# Shaping a minibinder against Weissella UPF0342 protein QX99_01092

The starting design is an 88-residue minibinder that lies against the helices of its target, the Weissella UPF0342 protein QX99_01092, holding on with its first helix and two loops. All structures and effects here come from computed predictions, not from measurement.

Target sequence: MINIYDNVNAVATDLRETAQYKTLRDAVEALNGNAEAKAVFQRFQQAQMEINQSMQAGQEPAPEQVGAWQEIAGEMDKHDALKTMMEAEQAVNQLLMEINNIITKPIAELYGQD

Starting binder sequence: SPSPSPEERKRARLRIFRAIFDAASAELFGGGVNPEEVRRRAEELLEEALRLVGPEEFRRLFAELERSPLGPNTPEWLRELAERVARQ

In silico complex, binder last:
Amino acid sequence: MINIYDNVNAVATDLRETAQYKTLRDAVEALNGNAEAKAVFQRFQQAQMEINQSMQAGQEPAPEQVGAWQEIAGEMDKHDALKTMMEAEQAVNQLLMEINNIITKPIAELYGQD
Amino acid sequence: SPSPSPEERKRARLRIFRAIFDAASAELFGGGVNPEEVRRRAEELLEEALRLVGPEEFRRLFAELERSPLGPNTPEWLRELAERVARQ
Repeated sequence: MINIYDNVNAVATDLRETAQYKTLRDAVEALNGNAEAKAVFQRFQQAQMEINQSMQAGQEPAPEQVGAWQEIAGEMDKHDALKTMMEAEQAVNQLLMEINNIITKPIAELYGQD
Repeated sequence: SPSPSPEERKRARLRIFRAIFDAASAELFGGGVNPEEVRRRAEELLEEALRLVGPEEFRRLFAELERSPLGPNTPEWLRELAERVARQ
């Protein structure tokens, strides 16, 4: 019997050794040590959540909510730590997407899509 | 063909809003998302809006949102995509 989870756990272990993961780890540590940038990021997450909640309820967000989000976006752009972290997140997500493509290929082949 | 209902117009407008907001968010912050996936989802949202209201009302709604507080952050690639979708 094949135990797929042992291999998946091994992939997770290997992920920690990638340049992409290490860069993200360092960026997150740098952000956590920068209280001002971290506070800006938390305010951005709140503003984003409020806009998404309005849209999920079928309501267009108020102009004031959009304006607040834009103001926080401008403040985030002033922090290299936030820009570095988001670039590092993108690199990790690209790696995960490549892994997912490898994993899902046998399913796509059943339907003749590769 | 008949004019879109108020409900169809509202649903289309919200889909266009979401397409612009998601595109603007990815452009401003860049992190956490695959650019190709953002483009694919934006196209899907715009096509759904087009199906709801047709090309004339779609263009009108897009222009209205570009003049709204959301509009200044609309990426050029999204404007180009919206024009391509409207020609379908």

The binder's first helix presents R13, L14, F17, R18 and F21 to a surface that includes target M55, E60 and W69. In the first contact loop, binder F29 rests among the target's hydrophobic side chains. The second loop, from binder P69 to N73, meets target P63, V66 and Q70.

Every substitution is in the binder. Each design is built on the reference, the best design so far, and compared with it.

## The loops and the aromatic side chains

Binder N34 lies against target M97, while P72 has no lasting contact. What would you expect N34Q with P72K to do to binding?

Probably nothing, by the prediction, so the reference stays. Q34 lets go of M97 and K72 reaches target Q70, perhaps trading one peripheral contact for another.

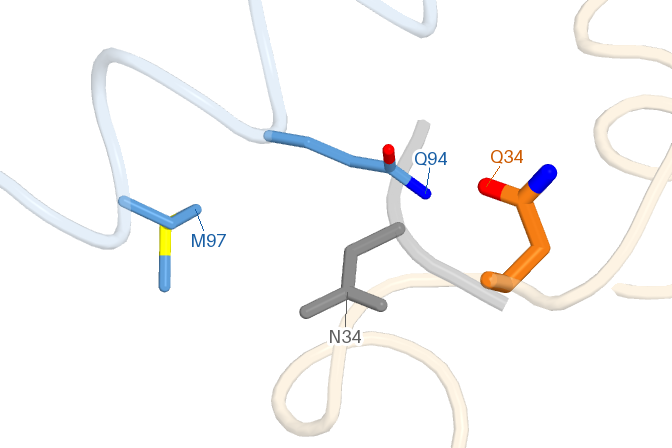
N34Q beside target Q94 and M97, with the old side chain gray, the new one orange and target residues blue. The close-ups each come from a single predicted structure, whose polar contacts are dashed; a bond that most other predictions lack is treated as absent in the text.

Binder F21 nestles among target Q48, I51, M55 and W69, and G31 grazes M86 and E87. Does F21Q with G31S enhance binding?

No, predicted binding falls sharply, and the pair is dropped. The binder has no reliable placement. A polar amide is probably a poor replacement for a ring on this largely hydrophobic patch.

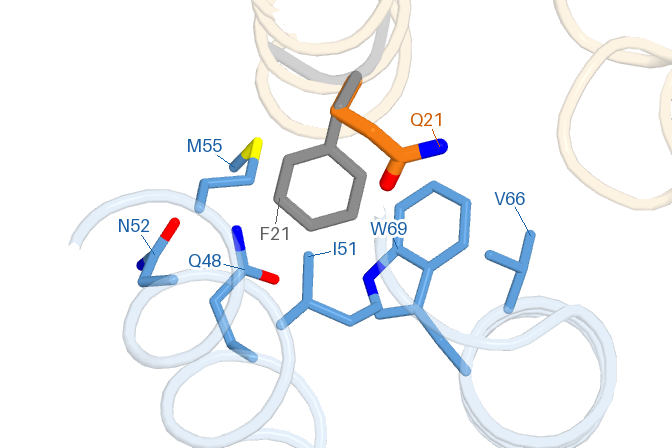
F21Q laid onto the reference pose, near target Q48, I51, M55 and W69.

Binder F17 touches target M55, E60, P61 and V66, and F29 touches F44, A73, M76 and M86. Does F17R with F29P raise binding?

It doesn't; predicted binding is flat and the reference stands. The binder shifts, with R17 forming a salt bridge to target E60 and P29 meeting M76, L82 and M86. New contacts from binder L28, G30 and P35 may offset the loss of both rings.

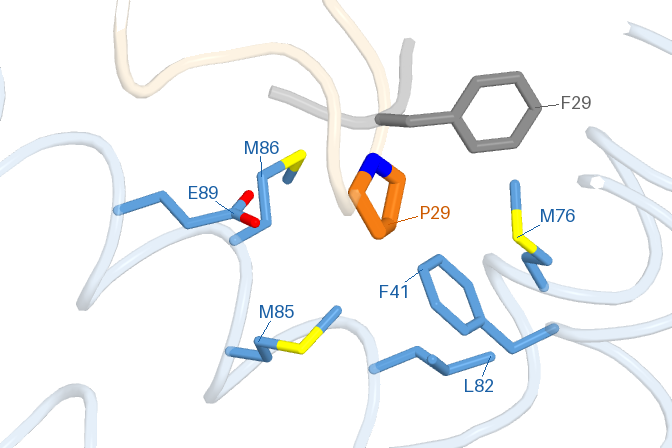
F29P near target M76, L82 and M86, with the old binder laid onto the new pose.

Binder L14 rests on target M55, G58 and E60. Binder P69 touches target P63 and hydrogen-bonds to Q70 through its backbone. Does binding get worse or better with L14I and P69R?

Better, the prediction says, and this design becomes the reference. I14 exchanges target M55 for Q59. R69 keeps proline's contacts and adds target V66, G67 and another hydrogen bond to Q70. Its long, polar-tipped side chain plausibly helps, though neither substitution is tested alone.

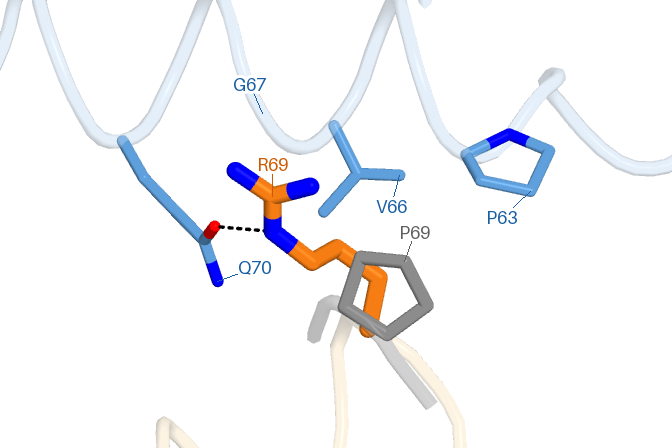
P69R beside target P63, V66, G67 and Q70.

Binder F21 covers target Q48, I51, M55 and W69, while F29 now touches W69 as well as F44, A73, M76 and M86. Is F21Y with F29L predicted to be the better binder?

No, it is predicted comparable and is not kept. Y21 retains all but Q48, and L29 holds only F44 and M86. Tyrosine apparently preserves the useful ring, while position 29 seems to manage without one.

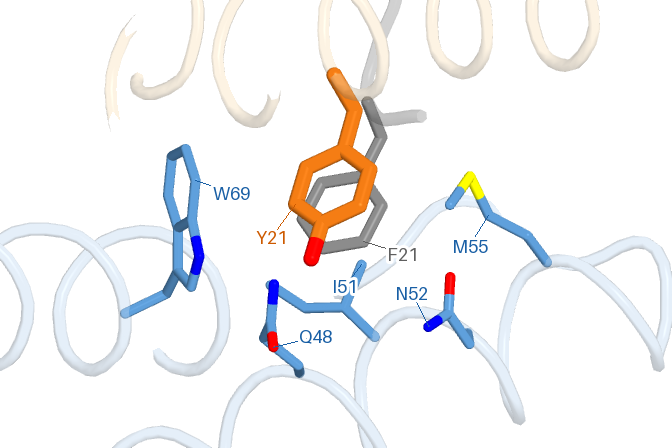
F21Y among target Q48, I51, M55 and W69.

Binder F21 sits in that same patch, and G31 brushes target E89 and N93. What should F21M with G31Q do to binding?

Weaken it, according to the prediction, so the reference holds. M21 keeps only target I51 and W69, and binder S25 loses its hydrogen bond to Q48. Although Q31 gains target F44 and M86, a flexible methionine probably covers the patch less well than a flat ring.

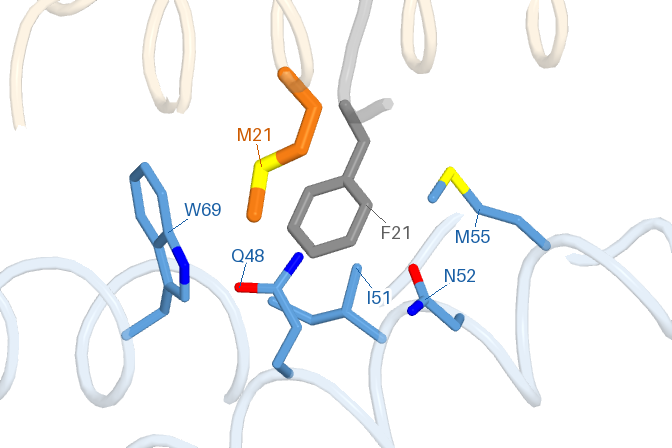
F21M among target Q48, I51, M55 and W69.

## The loops and the start of the second helix

Binder L28 leans on target W69, and E36 only skims M97. Does L28D with E36A enhance binding?

No, predicted binding is essentially unaltered, and neither is carried forward. D28 merely grazes target M86 and Q90, A36 brushes N100, and binder I14 picks up M55. The leucine contact seems dispensable in this arrangement.

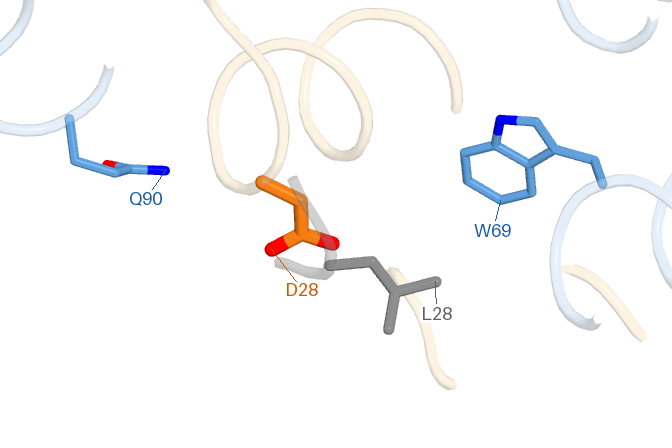
L28D with target W69 and Q90.

Binder F29 spans target F44, W69, A73, M76 and M86, and N73 hydrogen-bonds to target Q70. Does F29M with N73K raise binding?

It doesn't; it greatly lowers predicted binding and is discarded. M29 keeps F44 and M86, and K73 hardly reaches Q70. Binder F17 also loses target E60, and R69 loses P63. Since leucine at 29 is tolerated with the same partners as methionine, suspicion falls on the missing asparagine hydrogen bond.

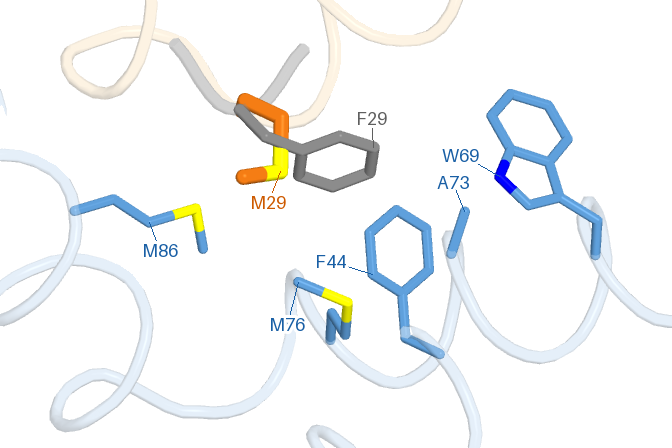
F29M near target F44, W69, A73, M76 and M86.

Binder E36 has only a glancing contact with target M97, while R69 engages P63, V66, G67 and Q70. Is binding worse or better with E36P and R69Y?

Much worse, as modelled, leaving the reference in place. P36 makes no stable contact. Y69 hydrogen-bonds to target E60 and the P61 backbone but leaves Q70. Binder R13 and F17 lose their packing against E60, and L70 loses V66. Tyrosine may be displacing its neighbours, though proline could also disturb the second helix.

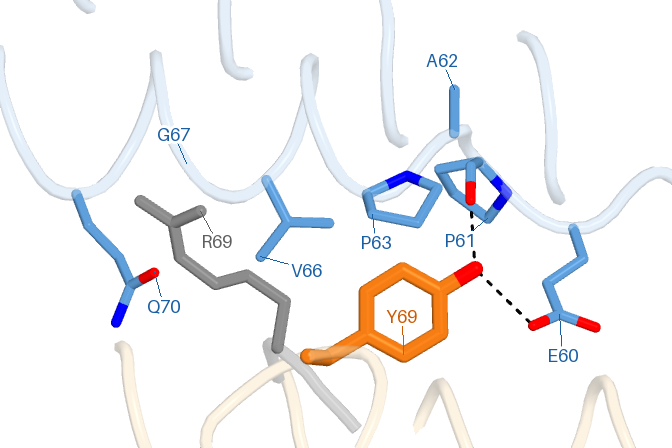
R69Y near target E60, P61, P63, V66 and Q70.

## The first helix and the target loop around E60

Binder F17 lies across target M55, E60, P61 and V66, and S25 hydrogen-bonds to Q48. Is F17L with S25Q predicted to bind better?

No, it is predicted far worse and is set aside. Q25 still bonds to Q48, but L17 touches only E60. Packing is also lost between binder R13 and target E60, L28 and W69, and F29 and M76. Leucine may lack the ring's reach, or the larger glutamine may nudge the helix.

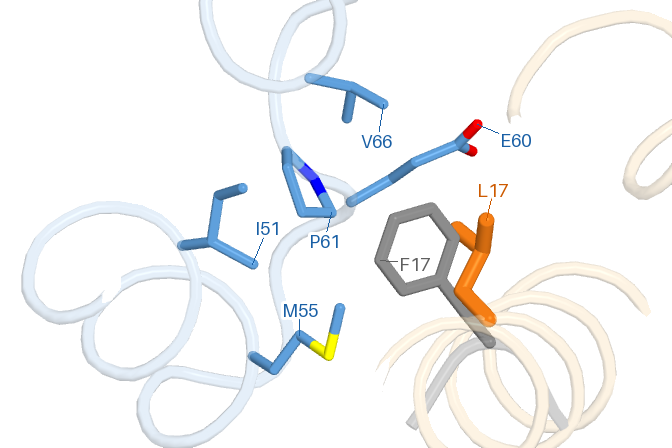
F17L near target I51, M55, E60, P61 and V66.

Binder I14 touches target G58, Q59 and E60, and G31 lightly meets E89 and N93. What do you expect from I14L with G31S?

Probably no change in predicted binding, so the reference remains. L14 recovers its starting contacts, and S31 hydrogen-bonds to target E89. Either branched side chain seems to suit position 14. Serine's acceptance at 31 also points to F21Q as the cause of that pair's earlier loss.

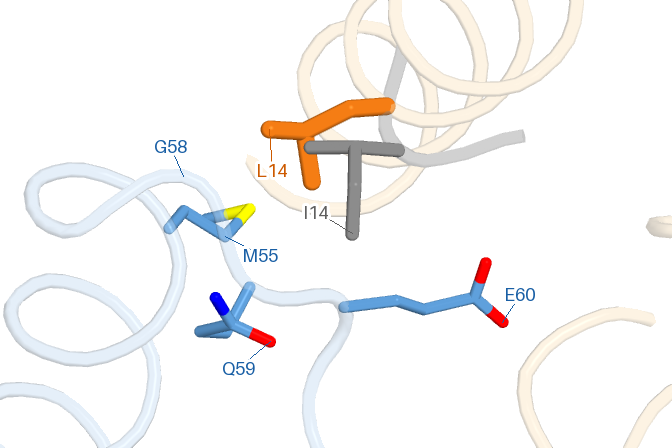
I14L beside target M55, G58, Q59 and E60.

Binder R13 forms a salt bridge with target E60, next to F17 on M55, E60, P61 and V66. Does R13Q with F17M enhance binding?

No, it strongly reduces predicted binding and is not adopted. No dependable pose emerges. Removing the positive charge and the ring together plausibly undoes the hold around E60, but their shares cannot be separated.

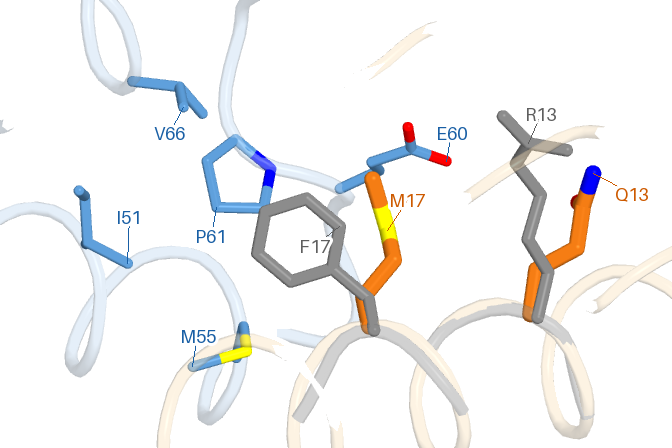
F17M and R13Q laid onto the reference pose, near target M55, E60, P61 and V66.

## The first helix and the contact loops

Binder R13 pairs with target E60, while R69 touches P63, V66 and G67 and bonds to Q70. Does R13N with R69V raise binding?

It doesn't; predicted binding drops steeply, and the reference is unchanged. N13 scarcely meets E60, and V69 retains only the backbone bond to Q70. Binder F17 loses E60, L70 loses V66, and N73 loses its hydrogen bond to Q70. Short, neutral asparagine cannot replace the salt bridge, which may account for part of the decline.

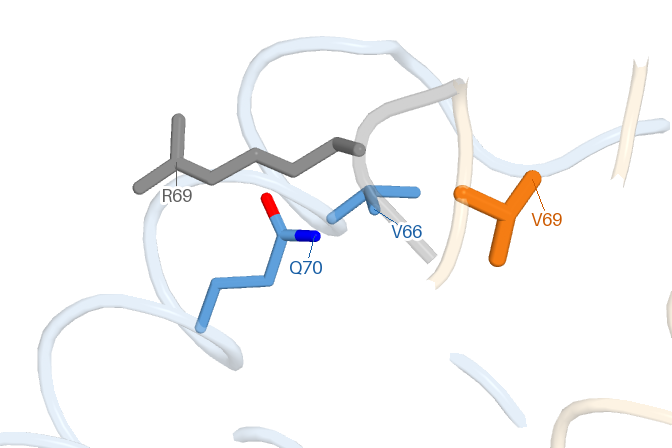
R69V near target V66 and Q70, with the old binder laid onto the new pose.

Binder F17 covers target M55, E60, P61 and V66, and R69 reaches P63, V66, G67 and Q70. Does binding get worse or better with F17R and R69A?

Far worse, in the prediction, and the pair is left behind. The binder's position becomes uncertain, so contacts offer no explanation. Arginine at 17 is tolerated in the earlier design with P29, suggesting that its effect depends on the surrounding residues.

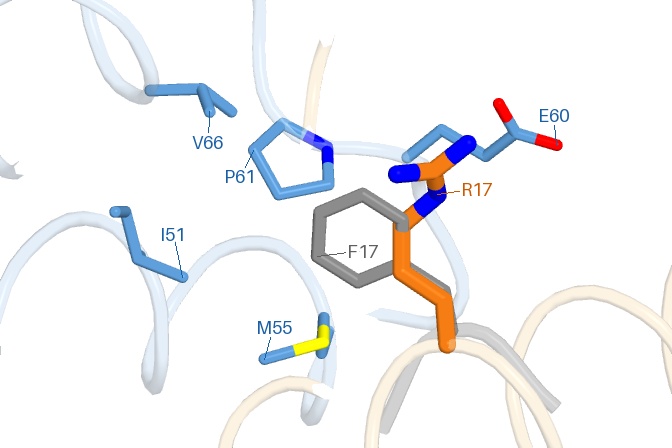
F17R near target I51, M55, E60, P61 and V66.

Binder F29 contacts target F44, W69, A73, M76 and M86, and R69 contacts P63, V66, G67 and Q70. Is F29P with R69A predicted to be the better binder?

Yes, it is predicted better and becomes the reference. P29 settles on target M76, L82 and M86, while A69 keeps V66 and the backbone bond to Q70. Binder I14 loses E60, but L28 gains target F44, V33 gains V92, and the G30 backbone bonds to E89. Proline may reshape the loop so that its neighbours engage, as it appears to do alongside F17R. The arginine at 69 is evidently not essential here.

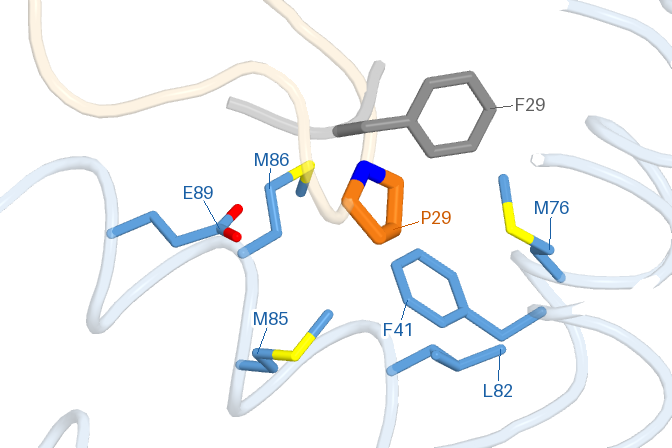
F29P near target M76, L82, M86 and E89, with the old binder laid onto the new pose.

The backbone of binder G32 hydrogen-bonds to target N93, and P35 rests against N93 and M97. What would you expect G32N with P35S to do to binding?

Strengthen it, as computed, making this the new reference. N32 has no persistent target contact, while S35 hydrogen-bonds to N93. A small hydroxyl suits that polar amide, although N32 could also contribute by shaping the loop.

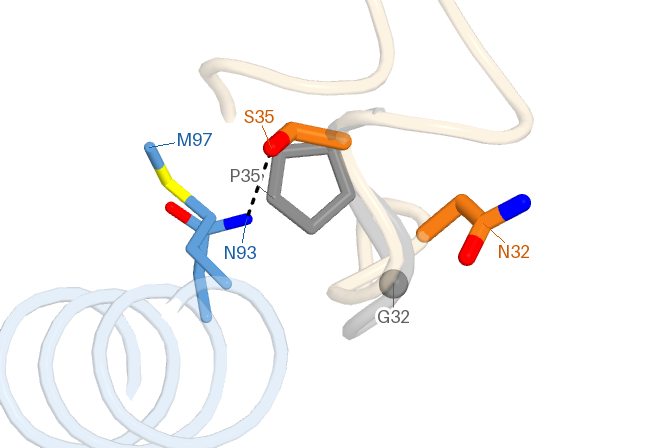
P35S and G32N near target N93 and M97.

Binder I14 touches target G58 and Q59, and F21 touches Q48, I51, M55 and W69. Does I14Q with F21A enhance binding?

No, predicted binding is much reduced, and the reference stays. No trustworthy pose is found. Alanine probably leaves the hydrophobic patch uncovered, in keeping with the other non-aromatic replacements at 21, though Q14 may add to the loss.

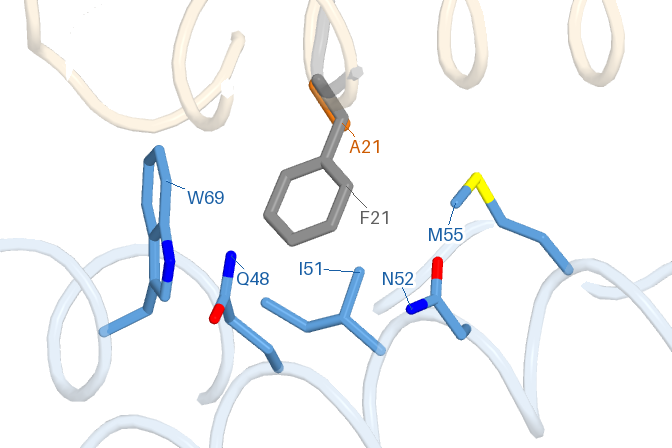
F21A laid onto the reference pose, near target Q48, I51, M55 and W69.

## The whole interface

The best design overall carries L14I, F29P, G32N, P35S and P69A, the last by way of arginine. It is predicted to bind far better than the starting design, with a confidently modelled interface.

Final binder sequence: SPSPSPEERKRARIRIFRAIFDAASAELPGGNVNSEEVRRRAEELLEEALRLVGPEEFRRLFAELERSALGPNTPEWLRELAERVARQ

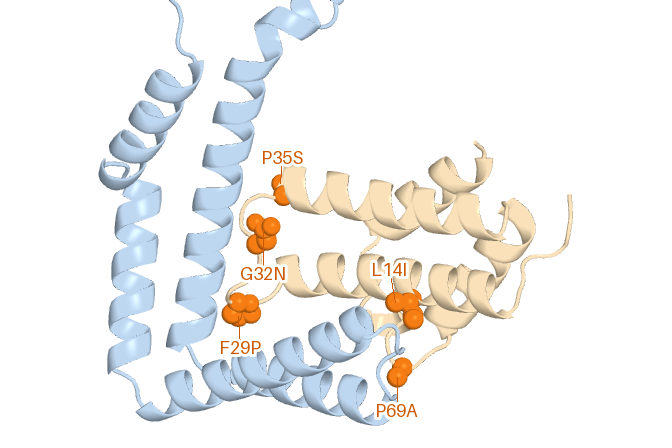
The final complex, with the target pale blue, the binder pale orange and side chains that differ from the start as orange spheres.

What does this target want from a binder? Along the first helix, the predictions favor an aromatic ring at 21 against target I51, M55 and W69, phenylalanine at 17 against M55, P61 and V66, and arginine at 13 paired with E60. Leucine or isoleucine serves at 14, and serine at 25 bonds to target Q48.

In and just after the first loop, they favor proline at 29 on target M76, L82 and M86, flanked by hydrophobic L28 and V33. Hydrogen bonds run from the binder's G30 backbone to target E89, and from its V33 backbone and S35 to N93, with N32 accompanying the serine. In the second loop, they favor keeping both links to target Q70, from asparagine at 73 and the backbone at 69, where alanine or arginine can serve.

They disfavor a non-aromatic residue at binder position 21, a neutral one at 13, leucine or methionine at 17, tyrosine or valine at 69, and lysine at 73. Every substitution comes with a partner, so these preferences remain inferences from pairs.